Substitutions in a nanobody designed against a NifB/NifX family protein

The target was the NifB/NifX family molybdenum-iron cluster-binding protein of Desulfovulcanus ferrireducens.

Target sequence: SKLVLPVSESRPYVAVATREGMLVNQHLGEARRLQIWGQKEGGYYLVEERTTPRPGCGPKRWKELSEILQDCRAVLASSIGESPRKILEENGIIPVECSGFIDAGLAAVYGAEDISVLKGRRRGLAGGCCSGGGRGGGCG

Starting nanobody, numbered sequentially along the chain: QVQLQESGGGLVQAGGSLRLSCAVSGITFPILFYYWYRQAPGKQRELVAIISDSGRTYYADSAKGRFTISRDNTKNTVYLQMDNLKPEDTAVYYCNALAGGERYWGQGTQVTVSS

Here is the predicted structure of the unmutated complex.
């Protein structure tokens, strides 16, 4: 059964698909490692890196990834396929497609009252992951 | 004061088994996740296994099929059953618990697997 606790206590981390630790710049399906980031007073910090399941295992791969990321509220990647998106969402992990600096993506996730509003974002615009820019800011 | 005490480490011949335990005391929040990590000399600490409060588990590839994580919520204790041990499993093993938004670390227990 699911505990009735705030997301900050049950899923304190954010997983990030990154080649070098600066930008959100890997397709989730091609990332062999994910960086796990957390928030502390005054900023964000790298918790650890985790190896992703091997490619080629179909839906079992994504179920396994959801288990690796049980303590994460979201995963940031430059692109996330439909199958992994559905499986991650079913397991409580919000998939966020974005690009740009990691700290901007983390700010968007940790600053959102309801991170489910971030899922399905597909903006690859310079300046980072989409957040807060909804007035005339349709994504093109 | 939250304390995590690992036990069950030691010297074992290759092919043997050990069962690690980690008892948590002084905690007032439900423990959501237990983790086992290990760190071999000269290497970075690596995640070995995770278990959630509902019993969902994850194992690193190096542990899959040989190690089993389990928990007893009435005793606030997590276990790591390690079977078919290999010399490359030699490391200090650390338990870690996530509760109340905080991570708590044990002091570690040495596992040495001789060939």
């Amino acid at each position: 059964s699911k505990l009735v606790l705030p997301v900050s206590e049950s899923r304190p981390y954010v997983a990030v698909a990154t080649r070098e630790g600066m930008l959100v710049n890997q397709h989730l399906g091609e990332a062999r490692r994910l960086q796990i980031w957390g928030q502390k007073e005054g900023g964000y910090y790298l918790v650890e890196e985790r190896t992703t399941p091997r490619p080629g295992c179909g839906p079992k791969r994504w179920k396994e990834l959801s288990e690796i990321l049980q303590d994460c509220r979201a995963v940031l990647a430059s692109s996330i396929g439909e199958s992994p998106r559905k499986i991650l969402e079913e397991n409580g992990i919000i998939p966020v497609e974005c690009s740009g600096f990691i700290d901007a993506g983390l700010a968007a996730v940790y600053g959102a009252e309801d991170i489910s509003v971030l899922k399905g974002r597909r903006r690859g615009l310079a300046g980072g992951c989409c957040s807060g820019g909804g007035r005339g800011g349709g994504c093109g | 004061q939250v304390q995590l005490q690992e036990s069950g480490g030691g010297l074992v011949q290759a092919g043997g088994s050990l069962r690690l335990s980690c008892a948590v005391s002084g905690i007032t929040f439900p423990i959501l996740f237990y983790y086992w990590y290990r760190q071999a000399p000269g290497k970075q600490r690596e995640l070995v296994a995770i278990i959630s409060d509902s019993g969902r588990t994850y194992y690193a590839d190096s542990a899959k099929g040989r190690f089993t994580i389990s928990r007893d919520n009435t005793k606030n204790t997590v276990y790591l059953q390690m079977d078919n041990l290999k010399p490359e499993d030699t490391a200090v093993y650390y338990c870690n618990a996530l509760a109340g938004g905080e991570r708590y670390w044990g002091q570690g227990t040495q596992v040495t697997v001789s060939s």

All structures and outcomes described here are computed predictions, untested by experiment.

The first mutant, Ser52 to Thr in CDR2 with Leu98 to Phe in CDR3, was predicted to bind much worse than the starting design, which remained the current lead. Ser52 had grazed target Gln70, and Leu98 had rested against target Pro12. Both replacements added bulk, but the mutant had no reliable placement on the target, and neither could be blamed individually.

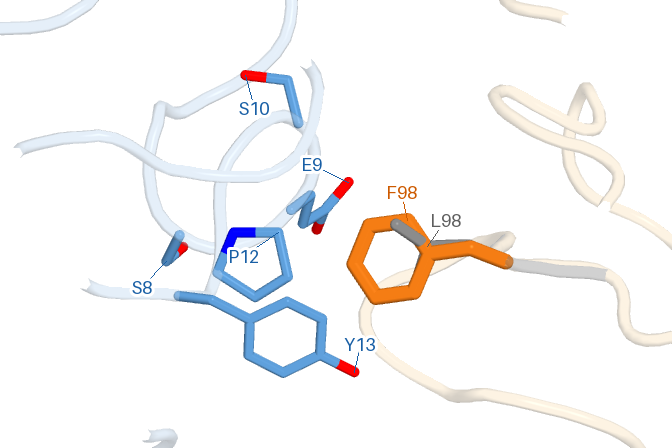
Leu98 to Phe, overlaid on the lead's pose near target Pro12 and Tyr13, with the old side chain gray, the new one orange and target residues blue. Dashes in these pictures mark polar contacts in a single prediction; a bond that most other predictions lack is treated as absent in the text.

With Leu32 to Phe and Phe33 to Gly, both in CDR1, predicted affinity decreased sharply. Leu32 had lain against target Leu3, Leu5 and Ser10, and Phe33 against target Gln70 and Asp71. No dependable complex emerged. Glycine offers no side chain to replace a ring, although crowding at position 32 may also have contributed.

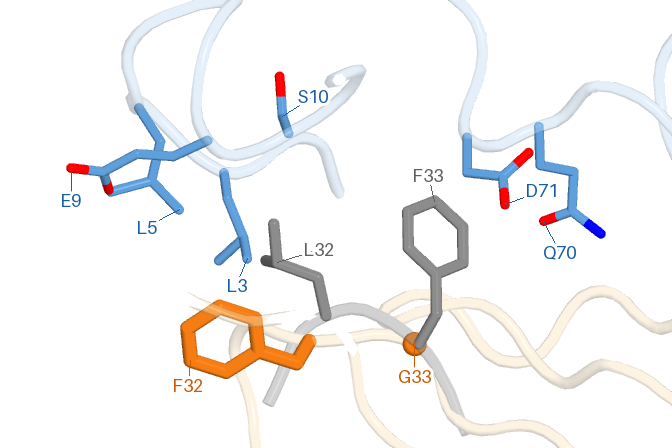
Leu32 to Phe and Phe33 to Gly, overlaid on the lead's pose near target Leu3, Leu5, Gln70 and Asp71.

Once Gly101 to Tyr and Arg103 to Ile were introduced into CDR3, the modelled interaction weakened greatly. Gly101 had only brushed target Glu9, while Arg103 had hydrogen-bonded to target Tyr13, despite lying near the like-charged target Arg50. Isoleucine cannot make that side-chain bond, and tyrosine needs far more room than glycine. Either could explain the failure to settle on the target.

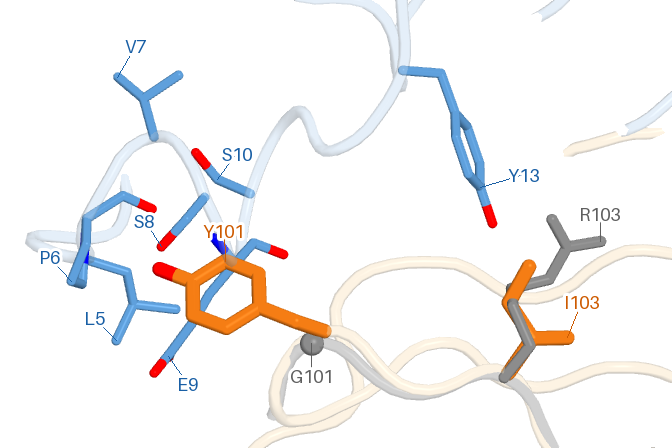
Gly101 to Tyr and Arg103 to Ile, overlaid on the lead's pose near target Glu9 and Tyr13.

The mutant carrying Phe33 to Asn alone was expected to bind far worse. The ring had covered Gln70 and Asp71 in a target loop, and without it the binding position became uncertain. An amide might seem suited to these polar neighbors, but the result suggested that a broad packing surface mattered more.

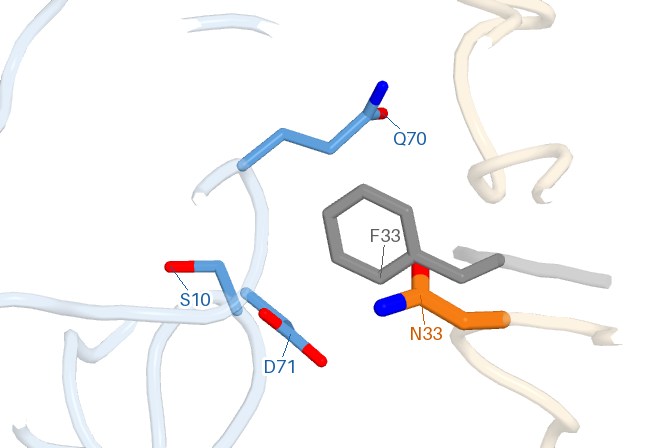
Phe33 to Asn beside target Ser10, Gln70 and Asp71.

When Phe33 to Asn was paired with Ser54 to Asp in CDR2, computed affinity again fell steeply. Ser54 had made no consistent contact with the target, and an acid there did not restore a defined complex. Loss of the ring was probably explanation enough.

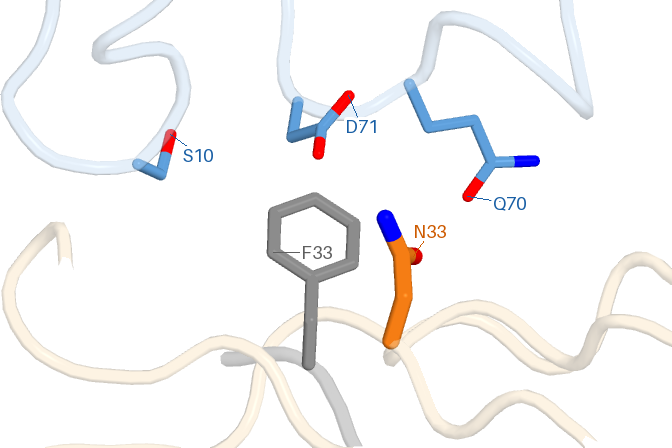
Phe33 to Asn in the double mutant, beside target Ser10, Gln70 and Asp71.

Introducing Phe33 to Gly with Tyr35 to Asp weakened the predicted interaction severely. Tyr35, also in CDR1, had both leaned on target Asp71 and hydrogen-bonded to it. The pair removed two rings and could have set one carboxylate against another, though no trustworthy structure was available to show this.

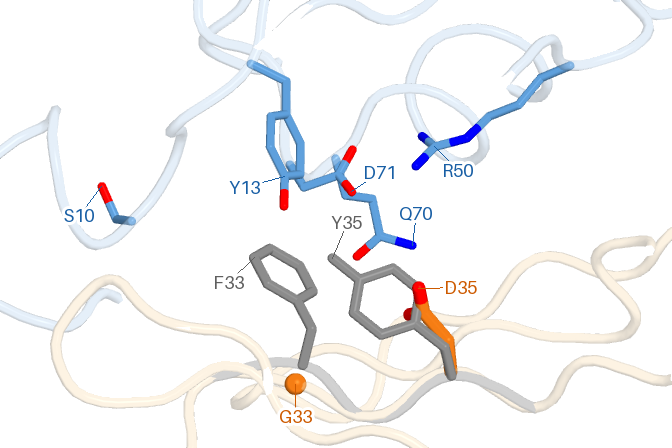
Phe33 to Gly and Tyr35 to Asp, overlaid on the lead's pose near target Gln70 and Asp71.

The mutant combining Leu32 to Gly with Leu98 to Phe was predicted to bind better, and it became the current lead. Gly32 gave up the leucine's contacts with target Leu3, Leu5 and Ser10, while Phe98 kept the contact with target Pro12. Elsewhere, binder Phe33 reached target Ser10, binder Ile50 met target Gln70, and the backbone of binder Ser52 hydrogen-bonded to that same glutamine. Trimming position 32 may have let its neighbors settle closer, and aromatic rings often stack well on proline, but neither substitution was tested alone. Phe98 had also appeared in the first mutant, so its effect evidently depended on the accompanying change.

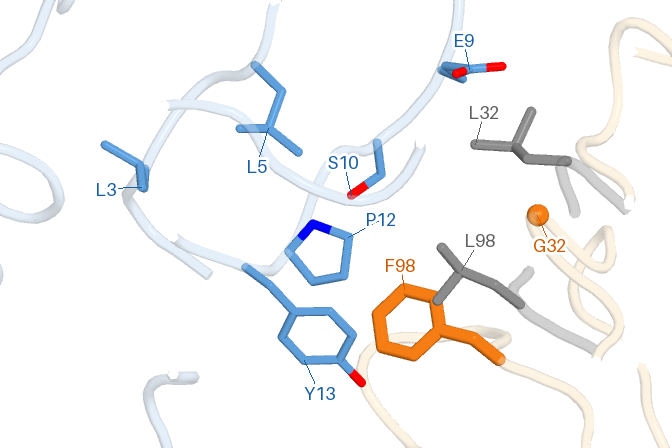
Leu32 to Gly and Leu98 to Phe near target Leu3, Leu5, Ser10 and Pro12.

With Gly32 to Leu and Phe33 to Asn, expected affinity dropped far below that of the new lead. Gly32 had had no steady partner, whereas Phe33 had spanned target Ser10, Gln70 and Asp71. The mutant could not be placed with confidence, so restoring the leucine apparently did not make up for the ring.

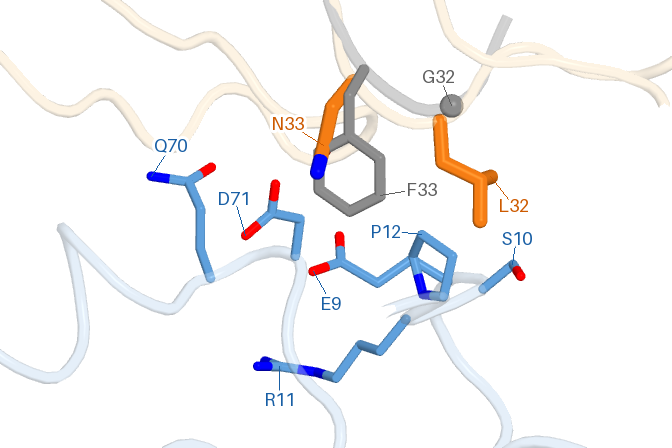
Gly32 to Leu and Phe33 to Asn, overlaid on the lead's pose near target Ser10, Gln70 and Asp71.

Once Phe33 to Asn was introduced with Gly32 left in place, the computed interaction also weakened greatly. The ring's contacts with target Ser10, Gln70 and Asp71 gave way to no definite arrangement. Asparagine was thus disfavored with either leucine or glycine beside it.

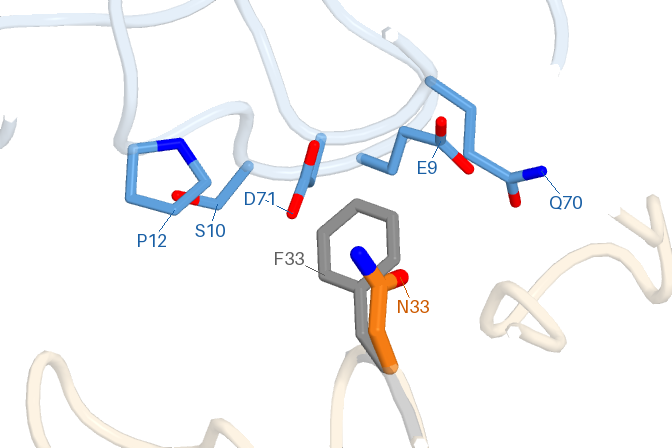
Phe33 to Asn, overlaid on the lead's pose near target Ser10, Gln70 and Asp71.

The Tyr58 to Asn mutant was predicted to bind much worse. This CDR2 tyrosine had lain across Glu67 and Ile68 on a target helix. No reliable complex was found, probably because a short amide could not cover the isoleucine and the glutamate's hydrocarbon stem as a ring could.

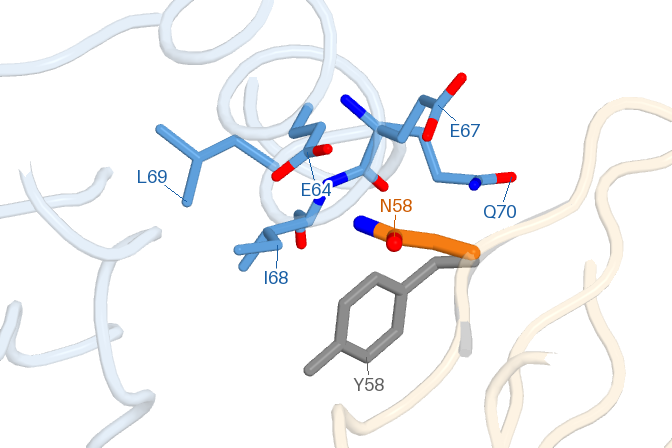
Tyr58 to Asn, overlaid on the lead's pose near target Glu67 and Ile68.

The modelled affinity of the Phe33 to Leu mutant decreased steeply. Leucine preserved nonpolar character at the site facing target Ser10, Gln70 and Asp71, yet the binder's placement became uncertain. Together with the asparagine and glycine mutants, this suggested a need for the ring's size and flat shape as well as its hydrophobicity.

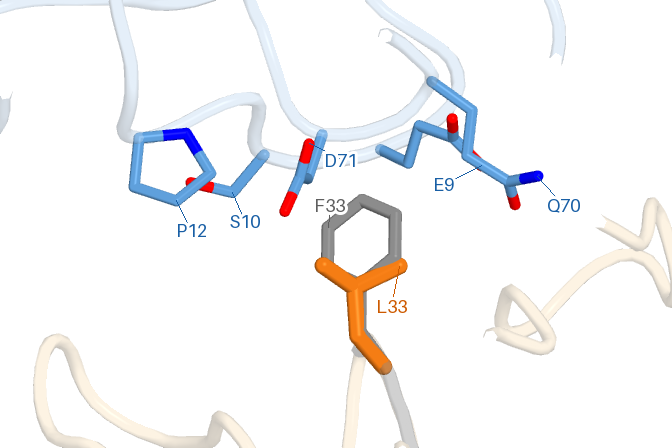
Phe33 to Leu, overlaid on the lead's pose near target Ser10, Gln70 and Asp71.

With Tyr35 to Arg, the predicted interaction weakened drastically. Arginine could in principle have formed a salt bridge with target Asp71, but no convincing complex appeared. The tyrosine's combination of ring contact and a well-placed hydroxyl seemed more useful than a complementary charge.

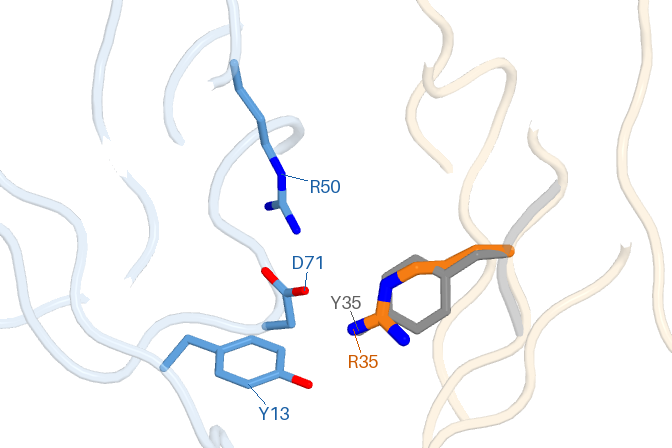
Tyr35 to Arg, overlaid on the lead's pose near target Arg50 and Asp71.

The Phe98 to Lys mutant was expected to bind far worse, and it lacked a settled position. Leucine and phenylalanine had each rested on target Pro12. Lysine presumably fitted poorly because proline offers nothing to offset a charged amino group.

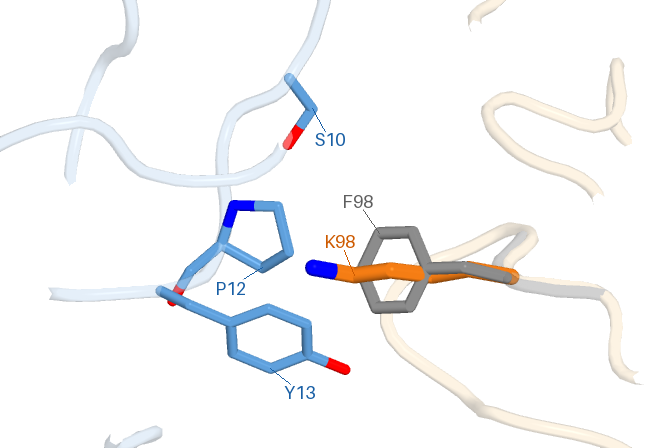
Phe98 to Lys, overlaid on the lead's pose near target Pro12 and Tyr13.

With Ser52 to Lys and Ser54 to Arg, computed affinity fell sharply. Ser52 had bonded to target Gln70 through its backbone, and Ser54 had had no regular partner. Two long, positive side chains might have displaced the loop or been repelled by target Arg11, but without a dependable structure the cause remained open.

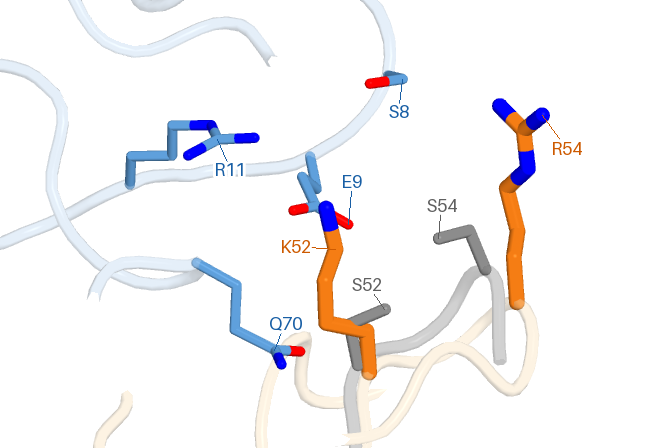
Ser52 to Lys and Ser54 to Arg, overlaid on the lead's pose near target Arg11 and Gln70.

Once Arg103 to Val was introduced, the modelled interaction weakened greatly, leaving no clear binding position. A short, nonpolar side chain could not reproduce the arginine's hydrogen bond to target Tyr13. This agreed with the earlier isoleucine mutant, now without a second substitution to confuse the reading.

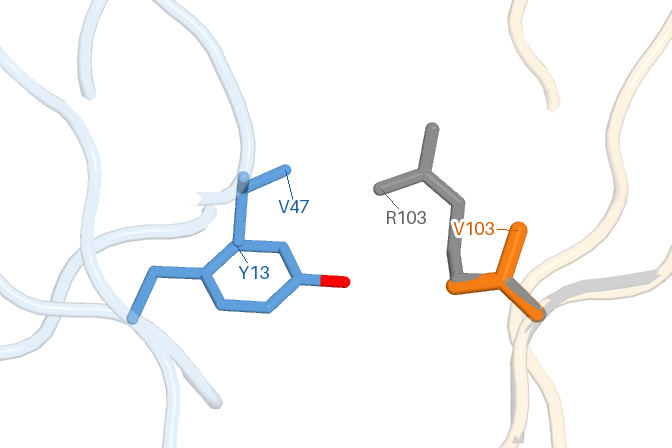
Arg103 to Val, overlaid on the lead's pose near target Tyr13 and Val47.

The Arg103 to Phe mutant was also predicted to bind much worse. The new ring lay against target Pro12 and Tyr13 in place of the hydrogen bond, but the whole binder shifted. Binder Phe33 lost target Ser10, framework Tyr37 no longer rested on target Glu48, and binder Arg56 lost its hydrogen bond to target Asn91. A local gain in packing thus appeared to cost contacts across the interface.

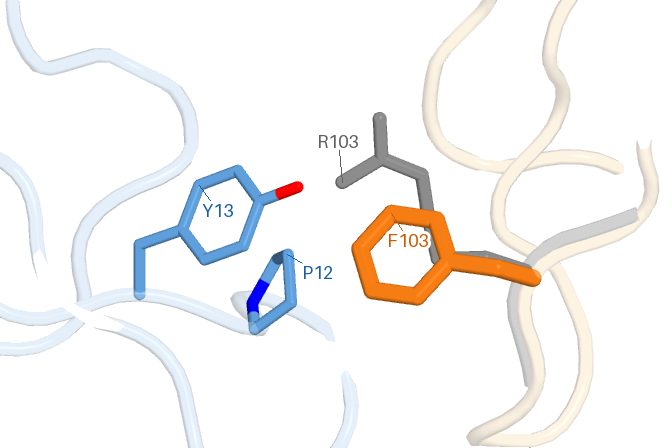
Arg103 to Phe near target Pro12 and Tyr13, with the previous binder overlaid on the new pose.

With Asp53 to Asn in CDR2, predicted affinity increased, and this mutant became the current lead. The aspartate had made no lasting contact, whereas the asparagine hydrogen-bonded to the backbone of target Leu3 and lay against target Leu5. Binder Pro30 also met both leucines, and binder Phe98 reached target Glu9. The neutral amide, similar in size but able to donate a hydrogen bond, probably suited this nonpolar patch better than a carboxylate.

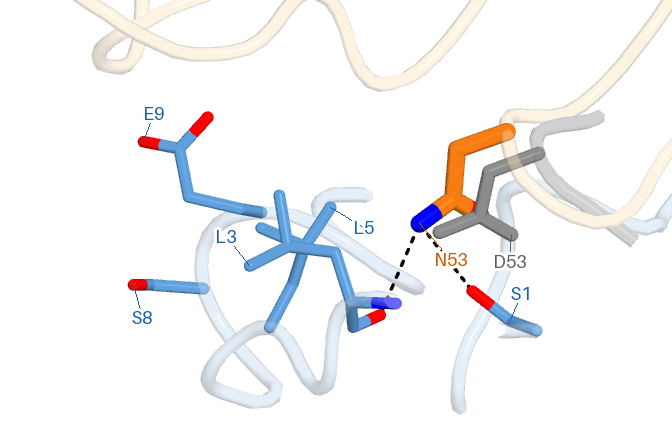
Asp53 to Asn beside target Leu3, Leu5 and Glu9.

This design, carrying Leu32 to Gly, Asp53 to Asn and Leu98 to Phe, was the best overall. It had a confidently modelled interface and was predicted to bind far better than the starting nanobody.

Final sequence: QVQLQESGGGLVQAGGSLRLSCAVSGITFPIGFYYWYRQAPGKQRELVAIISNSGRTYYADSAKGRFTISRDNTKNTVYLQMDNLKPEDTAVYYCNAFAGGERYWGQGTQVTVSS

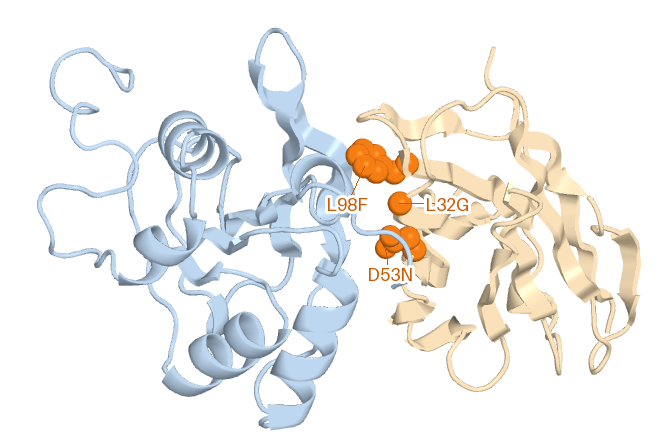
The final complex, with the target pale blue, the binder pale orange and the side chains that differ from the start as orange spheres.

The predictions favored an interface carried by aromatic binder residues: Phe33 across target Ser10, Gln70 and Asp71, Tyr35 hydrogen-bonded to target Asp71, Tyr58 on target Glu67 and Ile68, and Phe98 on target Glu9, Pro12 and Tyr13. Position 103 favored arginine, which in the final model bonded to target Tyr13 and formed a salt bridge with target Asp71. Position 53 favored a neutral amide beside target Leu3 and Leu5, and glycine at 32 was favored in combination with Phe98. Binder Tyr37, Arg56, Lys64 and Glu102 added polar links to target Glu48, Ser66 and Asn91, Glu64, and Lys40, respectively, but were never varied. The predictions argued against smaller side chains at 33 or 58, charges at 35 or 98, nonpolar residues at 103, and a pair of long basic residues at 52 and 54.